# Mutating a minibinder against a Curvibacter protein

The target is a carboxypeptidase regulatory-like domain-containing protein from Curvibacter, possibly just one domain of it. The site spans a largely hydrophobic strand surface, neighbouring loops and a helical stretch.

Target sequence: MWGVLWLAGCGGLSLANASDLPAVRQQGGIEYLSGGIGLEESTAIDTESRKWPLTLLFSAKRWQRSVYTADAKVSLRDGHGKLLLQMQADGPFLLLRLAPGTYAVEATLNGKPLQQRIVLKKGEPARVVFVWPEAPTDEPAQD

Starting binder, 93 residues: SPVFDILYRALVSIARNGDPDNNGLPDAEEFREEIRDAEDEDLEEAEHFLRMLLEFFPNNPQIVEKLQSYLDVVREERRRQEEERRRREEEEQ

All structures and effects on binding described here are computed predictions, plausible but unmeasured. Each variant mutates the binder and is compared with the baseline, the best design so far.

## 1. Y8V and E45Q

Could Y8V with E45Q give the binder a tighter hold on the target?

Result: No, a looser hold is predicted. In helix 1, binder Y8 lies against target A60, K61, W132 and P133 and hydrogen-bonds to the backbone of W132 and E134. Binder E45, in helix 3, only grazes target R65, S66 and Y68. The variant cannot be placed reliably. Valine may be too short to reach the loops, but neither mutation is tested alone.

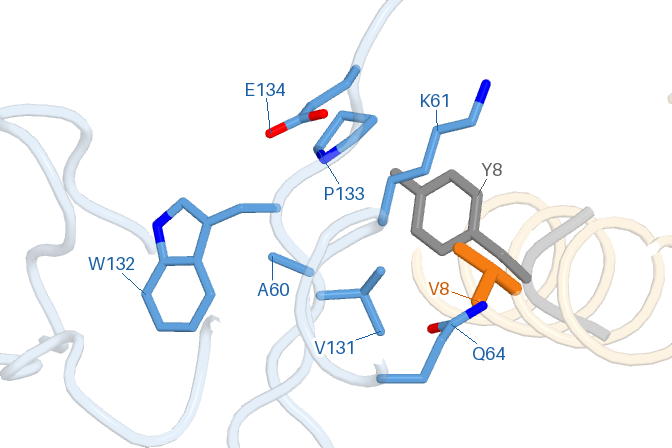
Y8V near target A60, K61, W132 and P133, with the old side chain gray, the new one orange and target residues blue. These views use one predicted model apiece and draw its polar contacts as dashes; only those that persist from model to model count as bonds in the text.

## 2. F56N

What is the expected binding outcome of F56N relative to the baseline?

Result: Likely impaired. Binder F56, in helix 3, rests on target strand residues L57, R127, V128 and V129. With asparagine, no dependable binding arrangement emerges. A small polar amide is probably a poor substitute for a ring on this mostly nonpolar surface.

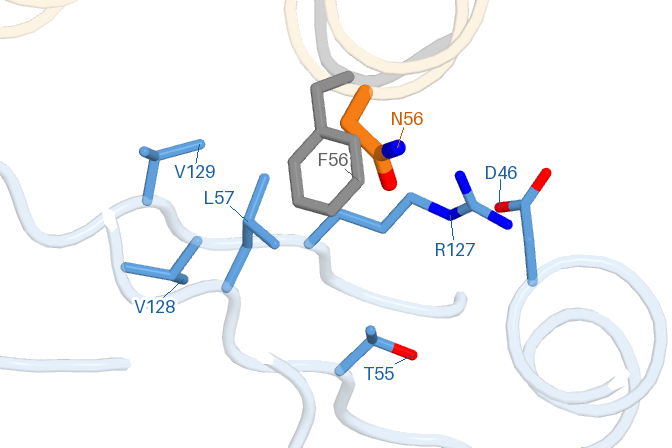
F56N, overlaid on the earlier design's pose, near target L57, R127, V128 and V129.

## 3. E44R, E55R, F56W and F57L

Are E44R, E55R, F56W and F57L together positive, negative or null for affinity?

Result: Negative, by prediction. Binder E44 touches target L39, binder E55 forms salt bridges with target R50 and R127, and binder F56 and loop residue F57 both meet target V129. The variant's placement is uncertain. Arginine at 55 could repel the target arginines, and tryptophan could crowd the strands, but the effects cannot be separated.

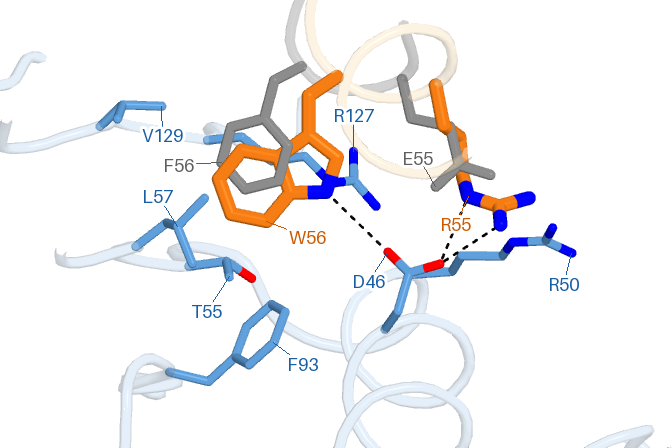
F56W and E55R near target D46, R50, L57 and R127.

## 4. L53V

Is it correct to say that the L53V variant outperforms the baseline in binding?

Result: No, it is predicted to underperform. Binder L53, in helix 3, only brushes target L57, and the variant yields no trustworthy complex. The contacts do not explain this, though valine's shorter, branched side chain might unsettle the helix.

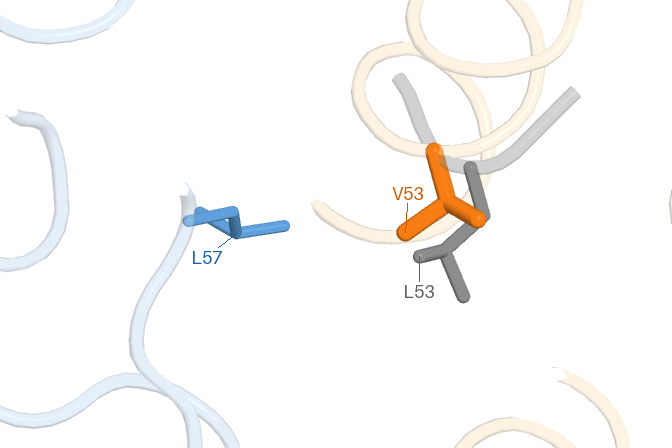
L53V beside target L57.

## 5. F4W

Could F4W tighten the binder's hold?

Result: No, the modelled hold is looser, and the starting design remains the baseline. Binder F4, in helix 1, sits against target loop residues R65 and V67. Tryptophan keeps the aromatic character but may be too bulky here; its own contacts cannot be assigned reliably.

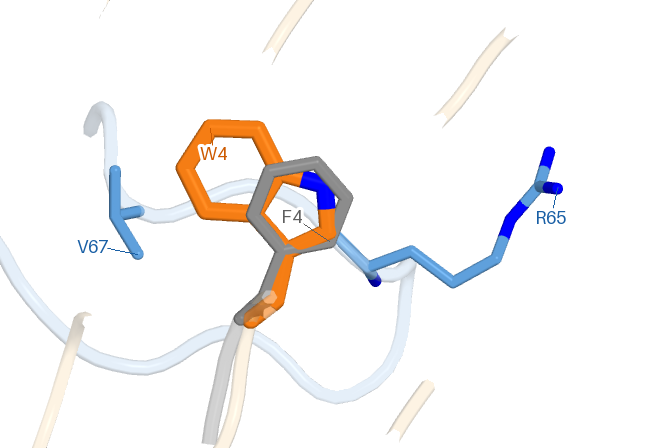
F4W, overlaid on the earlier design's pose, near target R65 and V67.

## 6. Y8H and F57Y

How is binding expected to change with Y8H and F57Y?

Result: It likely improves, and both mutations enter the baseline. Binder H8 still touches target A60 and K61 but lacks tyrosine's contacts with W132, P133 and E134. Binder Y57 meets target V129 as phenylalanine does, while binder F4 loses target R65. Both replacements preserve an aromatic ring, but the contacts do not explain the gain, and neither mutation can take sole credit.

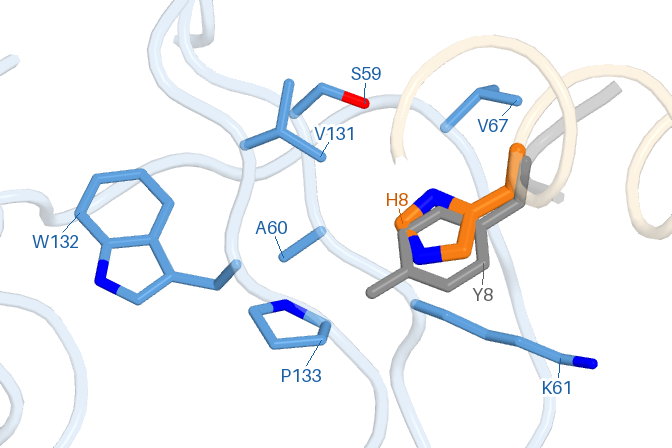
Y8H near target A60, K61, W132 and P133.

## 7. H8T and E55M

Do H8T and E55M rate as positive, negative or null for affinity?

Result: Strongly negative, as computed. The mutations remove the binder ring beside target A60 and K61, along with the charge that pairs with target R50 and R127. No convincing docking remains. Either loss could matter, although the result echoes variant 1, which also puts a small branched residue at position 8.

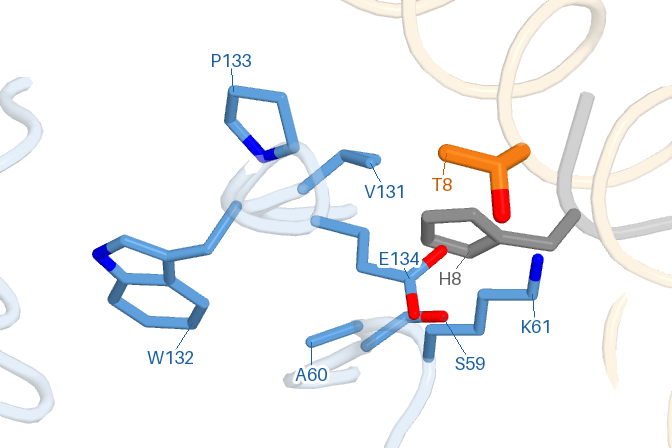
H8T near target A60, K61, V131 and W132.

## 8. F4R

Does the F4R variant outperform the baseline?

Result: No, its predicted binding is far worse. In this baseline, binder F4 contacts target S66 and V67, whereas the arginine variant has no well-defined position on the target. A flexible, charged side chain probably covers the valine less well than a phenyl ring.

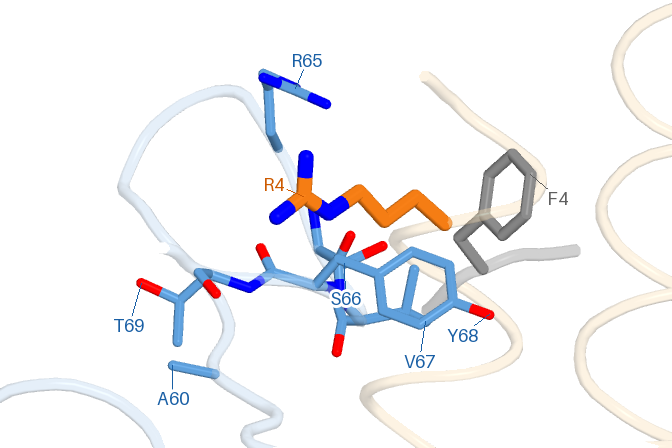
F4R, overlaid on the earlier design's pose, near target R65, S66 and V67.

## 9. F56L

Could F56L give the binder a firmer grip?

Result: No, a much looser grip is expected. Binder F56 spreads across target T55, L57, R127, V128 and V129, and with leucine the binding geometry is unresolved. Hydrophobicity alone seems insufficient, suggesting that the ring's flat shape and reach matter.

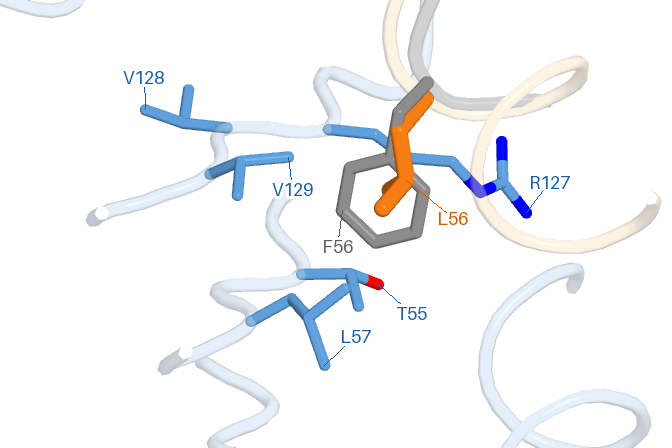
F56L, overlaid on the earlier design's pose, near target T55, L57, R127 and V129.

## 10. L11F and F56I

What binding outcome is expected from L11F with F56I?

Result: Binding is likely much impaired. Binder L11, in helix 1, touches target V131, while binder F56 covers the patch around target L57 and V129. The new contacts are uncertain. Losing the ring at 56 is a plausible cause, given F56L, but extra bulk at 11 may contribute.

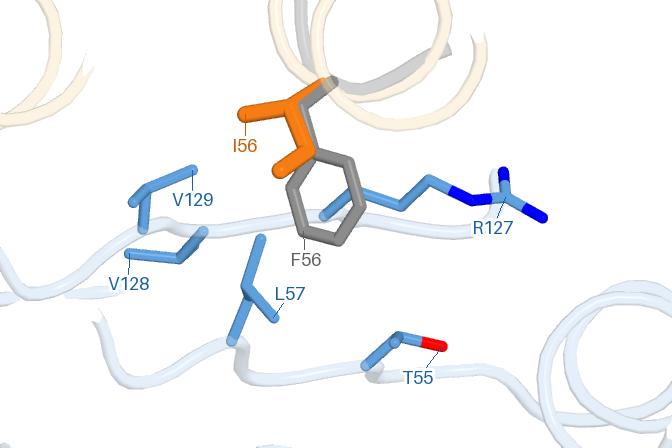
F56I, overlaid on the earlier design's pose, near target L57, R127 and V129.

## 11. F4T and F49V

Is the combination of F4T and F49V positive, negative or null for affinity?

Result: Strongly negative in the prediction. Binder F4 and F49 approach target V67 from helices 1 and 3, with F49 also meeting target Y68. The variant finds no reliable fit. The smaller side chains probably leave this loop poorly covered, though their separate costs are unknown.

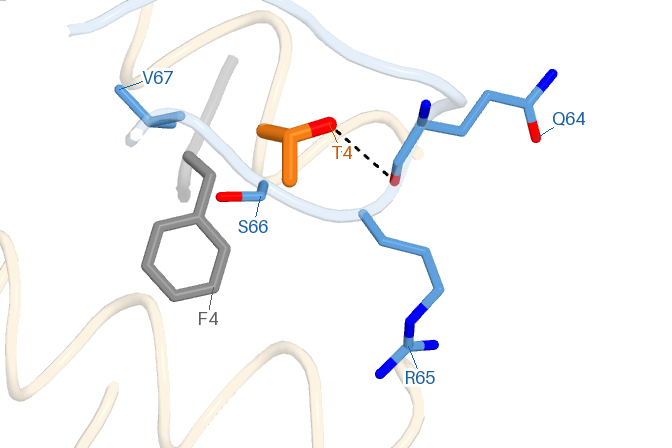
F4T near target Q64, R65, S66 and V67.

## 12. M52I

Is it fair to say that the M52I variant outperforms the baseline?

Result: Yes, its predicted binding is far better, and M52I is carried forward. Binder M52, in helix 3, contacts target D46, Y68 and F93; isoleucine retains D46 and F93. No added contact explains the gain. A compact, less flexible hydrophobic side chain may simply fit better against the target's F93 ring.

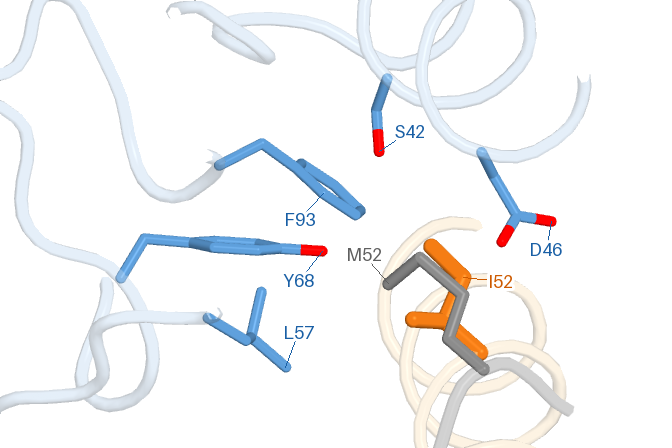
M52I near target D46, Y68 and F93.

## 13. D19Q, E45H, L50I and E55S

Could D19Q, E45H, L50I and E55S together tighten the hold?

Result: Yes, a tighter hold is predicted, and all four join the baseline. Binder S55 trades salt bridges with target R50 and R127 for hydrogen bonds to R127, including a backbone bond. It also removes a negative charge near target D46, perhaps easing repulsion.

Binder H45 stays against target L39 but loses glutamate's salt bridge to target R65, which now pairs with binder E41. Binder H8 gains target V67, and binder F56 gains target F93. Binder positions 19, in a loop, and 50, in helix 3, make no lasting target contact before or after. The benefit belongs to the set as a whole.

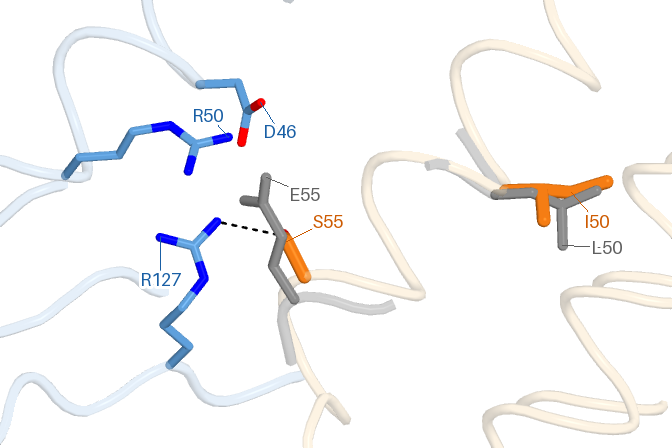
E55S and L50I, shown with target D46, R50 and R127.

## 14. F56I

What is the expected effect of F56I alone on binding?

Result: Likely a large impairment. Binder I56 keeps target R127 and V129 but loses T55, L57, F93 and V128. Elsewhere, binder L11 gains target V129 and binder H8 loses target V67. Isoleucine apparently cannot span the strands as phenylalanine does, however well it suits position 52.

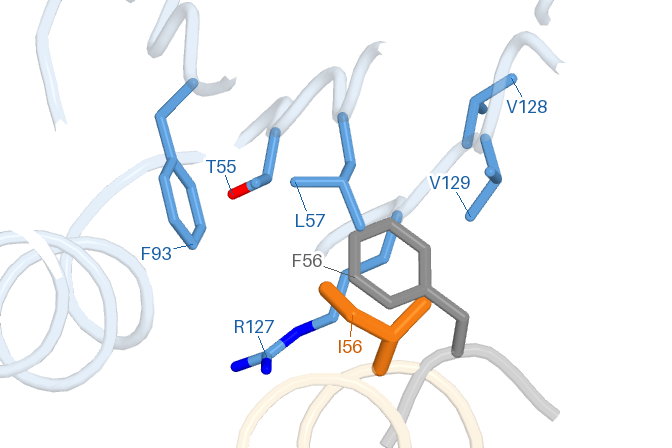
F56I near target T55, L57, F93, R127 and V129.

## 15. F4Y and V12F

Are F4Y and V12F positive, negative or null for affinity?

Result: Strongly negative, as modelled. Binder Y4 keeps target R65 but loses S66 and V67. In helix 1, binder F12 retains target P133 and adds V131. Binder H8 also gains target V131, giving up V67 and a hydrogen bond to the P133 backbone. Binder L11 gains target V129, and binder E41 loses its salt bridge to target R65. Helix 1 may be shifting away from the target's V67 loop, through either mutation or both.

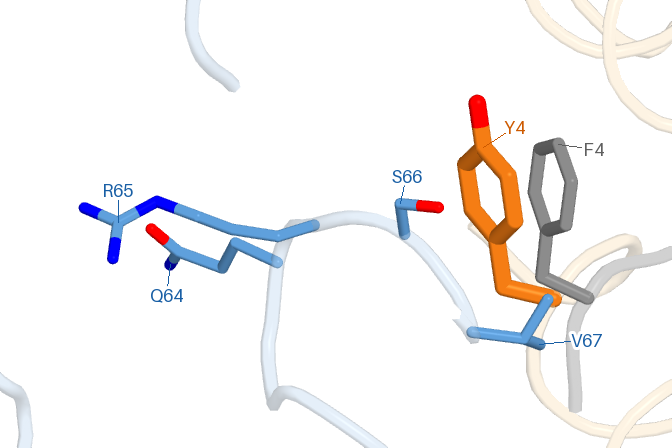
F4Y near target R65, S66 and V67.

## 16. F49I and I52A

Does the variant with F49I and I52A outperform the baseline?

Result: No, it is expected to bind less well. Binder I49 still meets target V67 and Y68, but binder A52 loses target F93 and only skims D46 and Y68. Binder H8 loses target V67, and binder H48 loses its packing and hydrogen bond with target S42. Alanine probably underfills the space, although F49I may share responsibility.

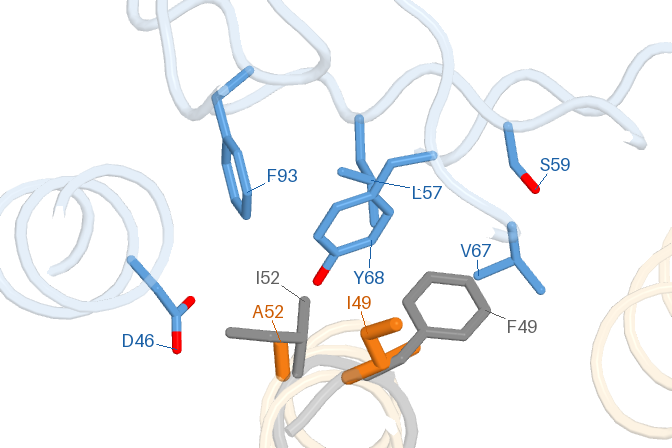
F49I and I52A near target D46, V67, Y68 and F93.

## The best design and what the target wants

Variant 13 is the best overall, with a confidently modelled interface and far better predicted binding than the start. It carries Y8H, D19Q, E45H, L50I, M52I, E55S and F57Y.

Final sequence: SPVFDILHRALVSIARNGQPDNNGLPDAEEFREEIRDAEDEDLEHAEHFIRILLSFYPNNPQIVEKLQSYLDVVREERRRQEEERRRREEEEQ

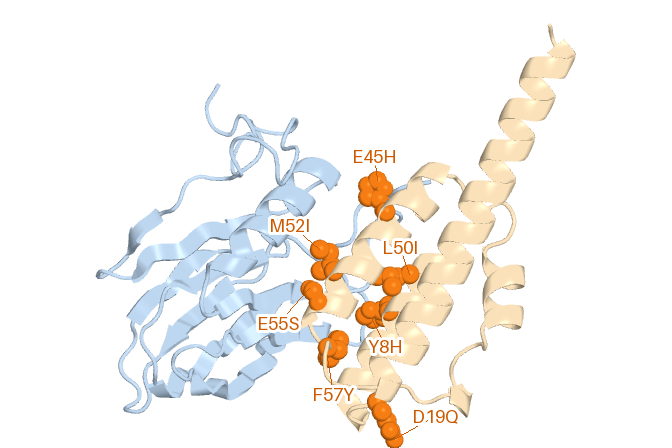
The final complex, with the target pale blue, the binder pale orange and side chains that differ from the start as orange spheres.

The predictions favor a closely fitted hydrophobic centre: phenylalanine at binder position 56 across the target strands, isoleucine at 52 against target F93, and phenylalanines at 4 and 49 around target V67. Single mutations support the choices at 4, 52 and 56, while the evidence at 49 comes only from combinations.

Around this centre, the favored binder places histidine at 8 by target A60 and K61, tyrosine at 57 on target V129, and a small hydrogen-bonding serine at 55 beside target R127, though none is tested alone. Binder L11 and A15 cover target V131, binder H48 hydrogen-bonds to target S42, and the binder's acidic D5 and E41 pair with target K61 and R65, respectively.

The predictions argue against polar or aliphatic replacements at binder position 56, tryptophan or arginine at 4, and valine at 53. More tentatively, they disfavor small branched residues at 8, alanine at 52, and changes that draw helix 1 away from target V67.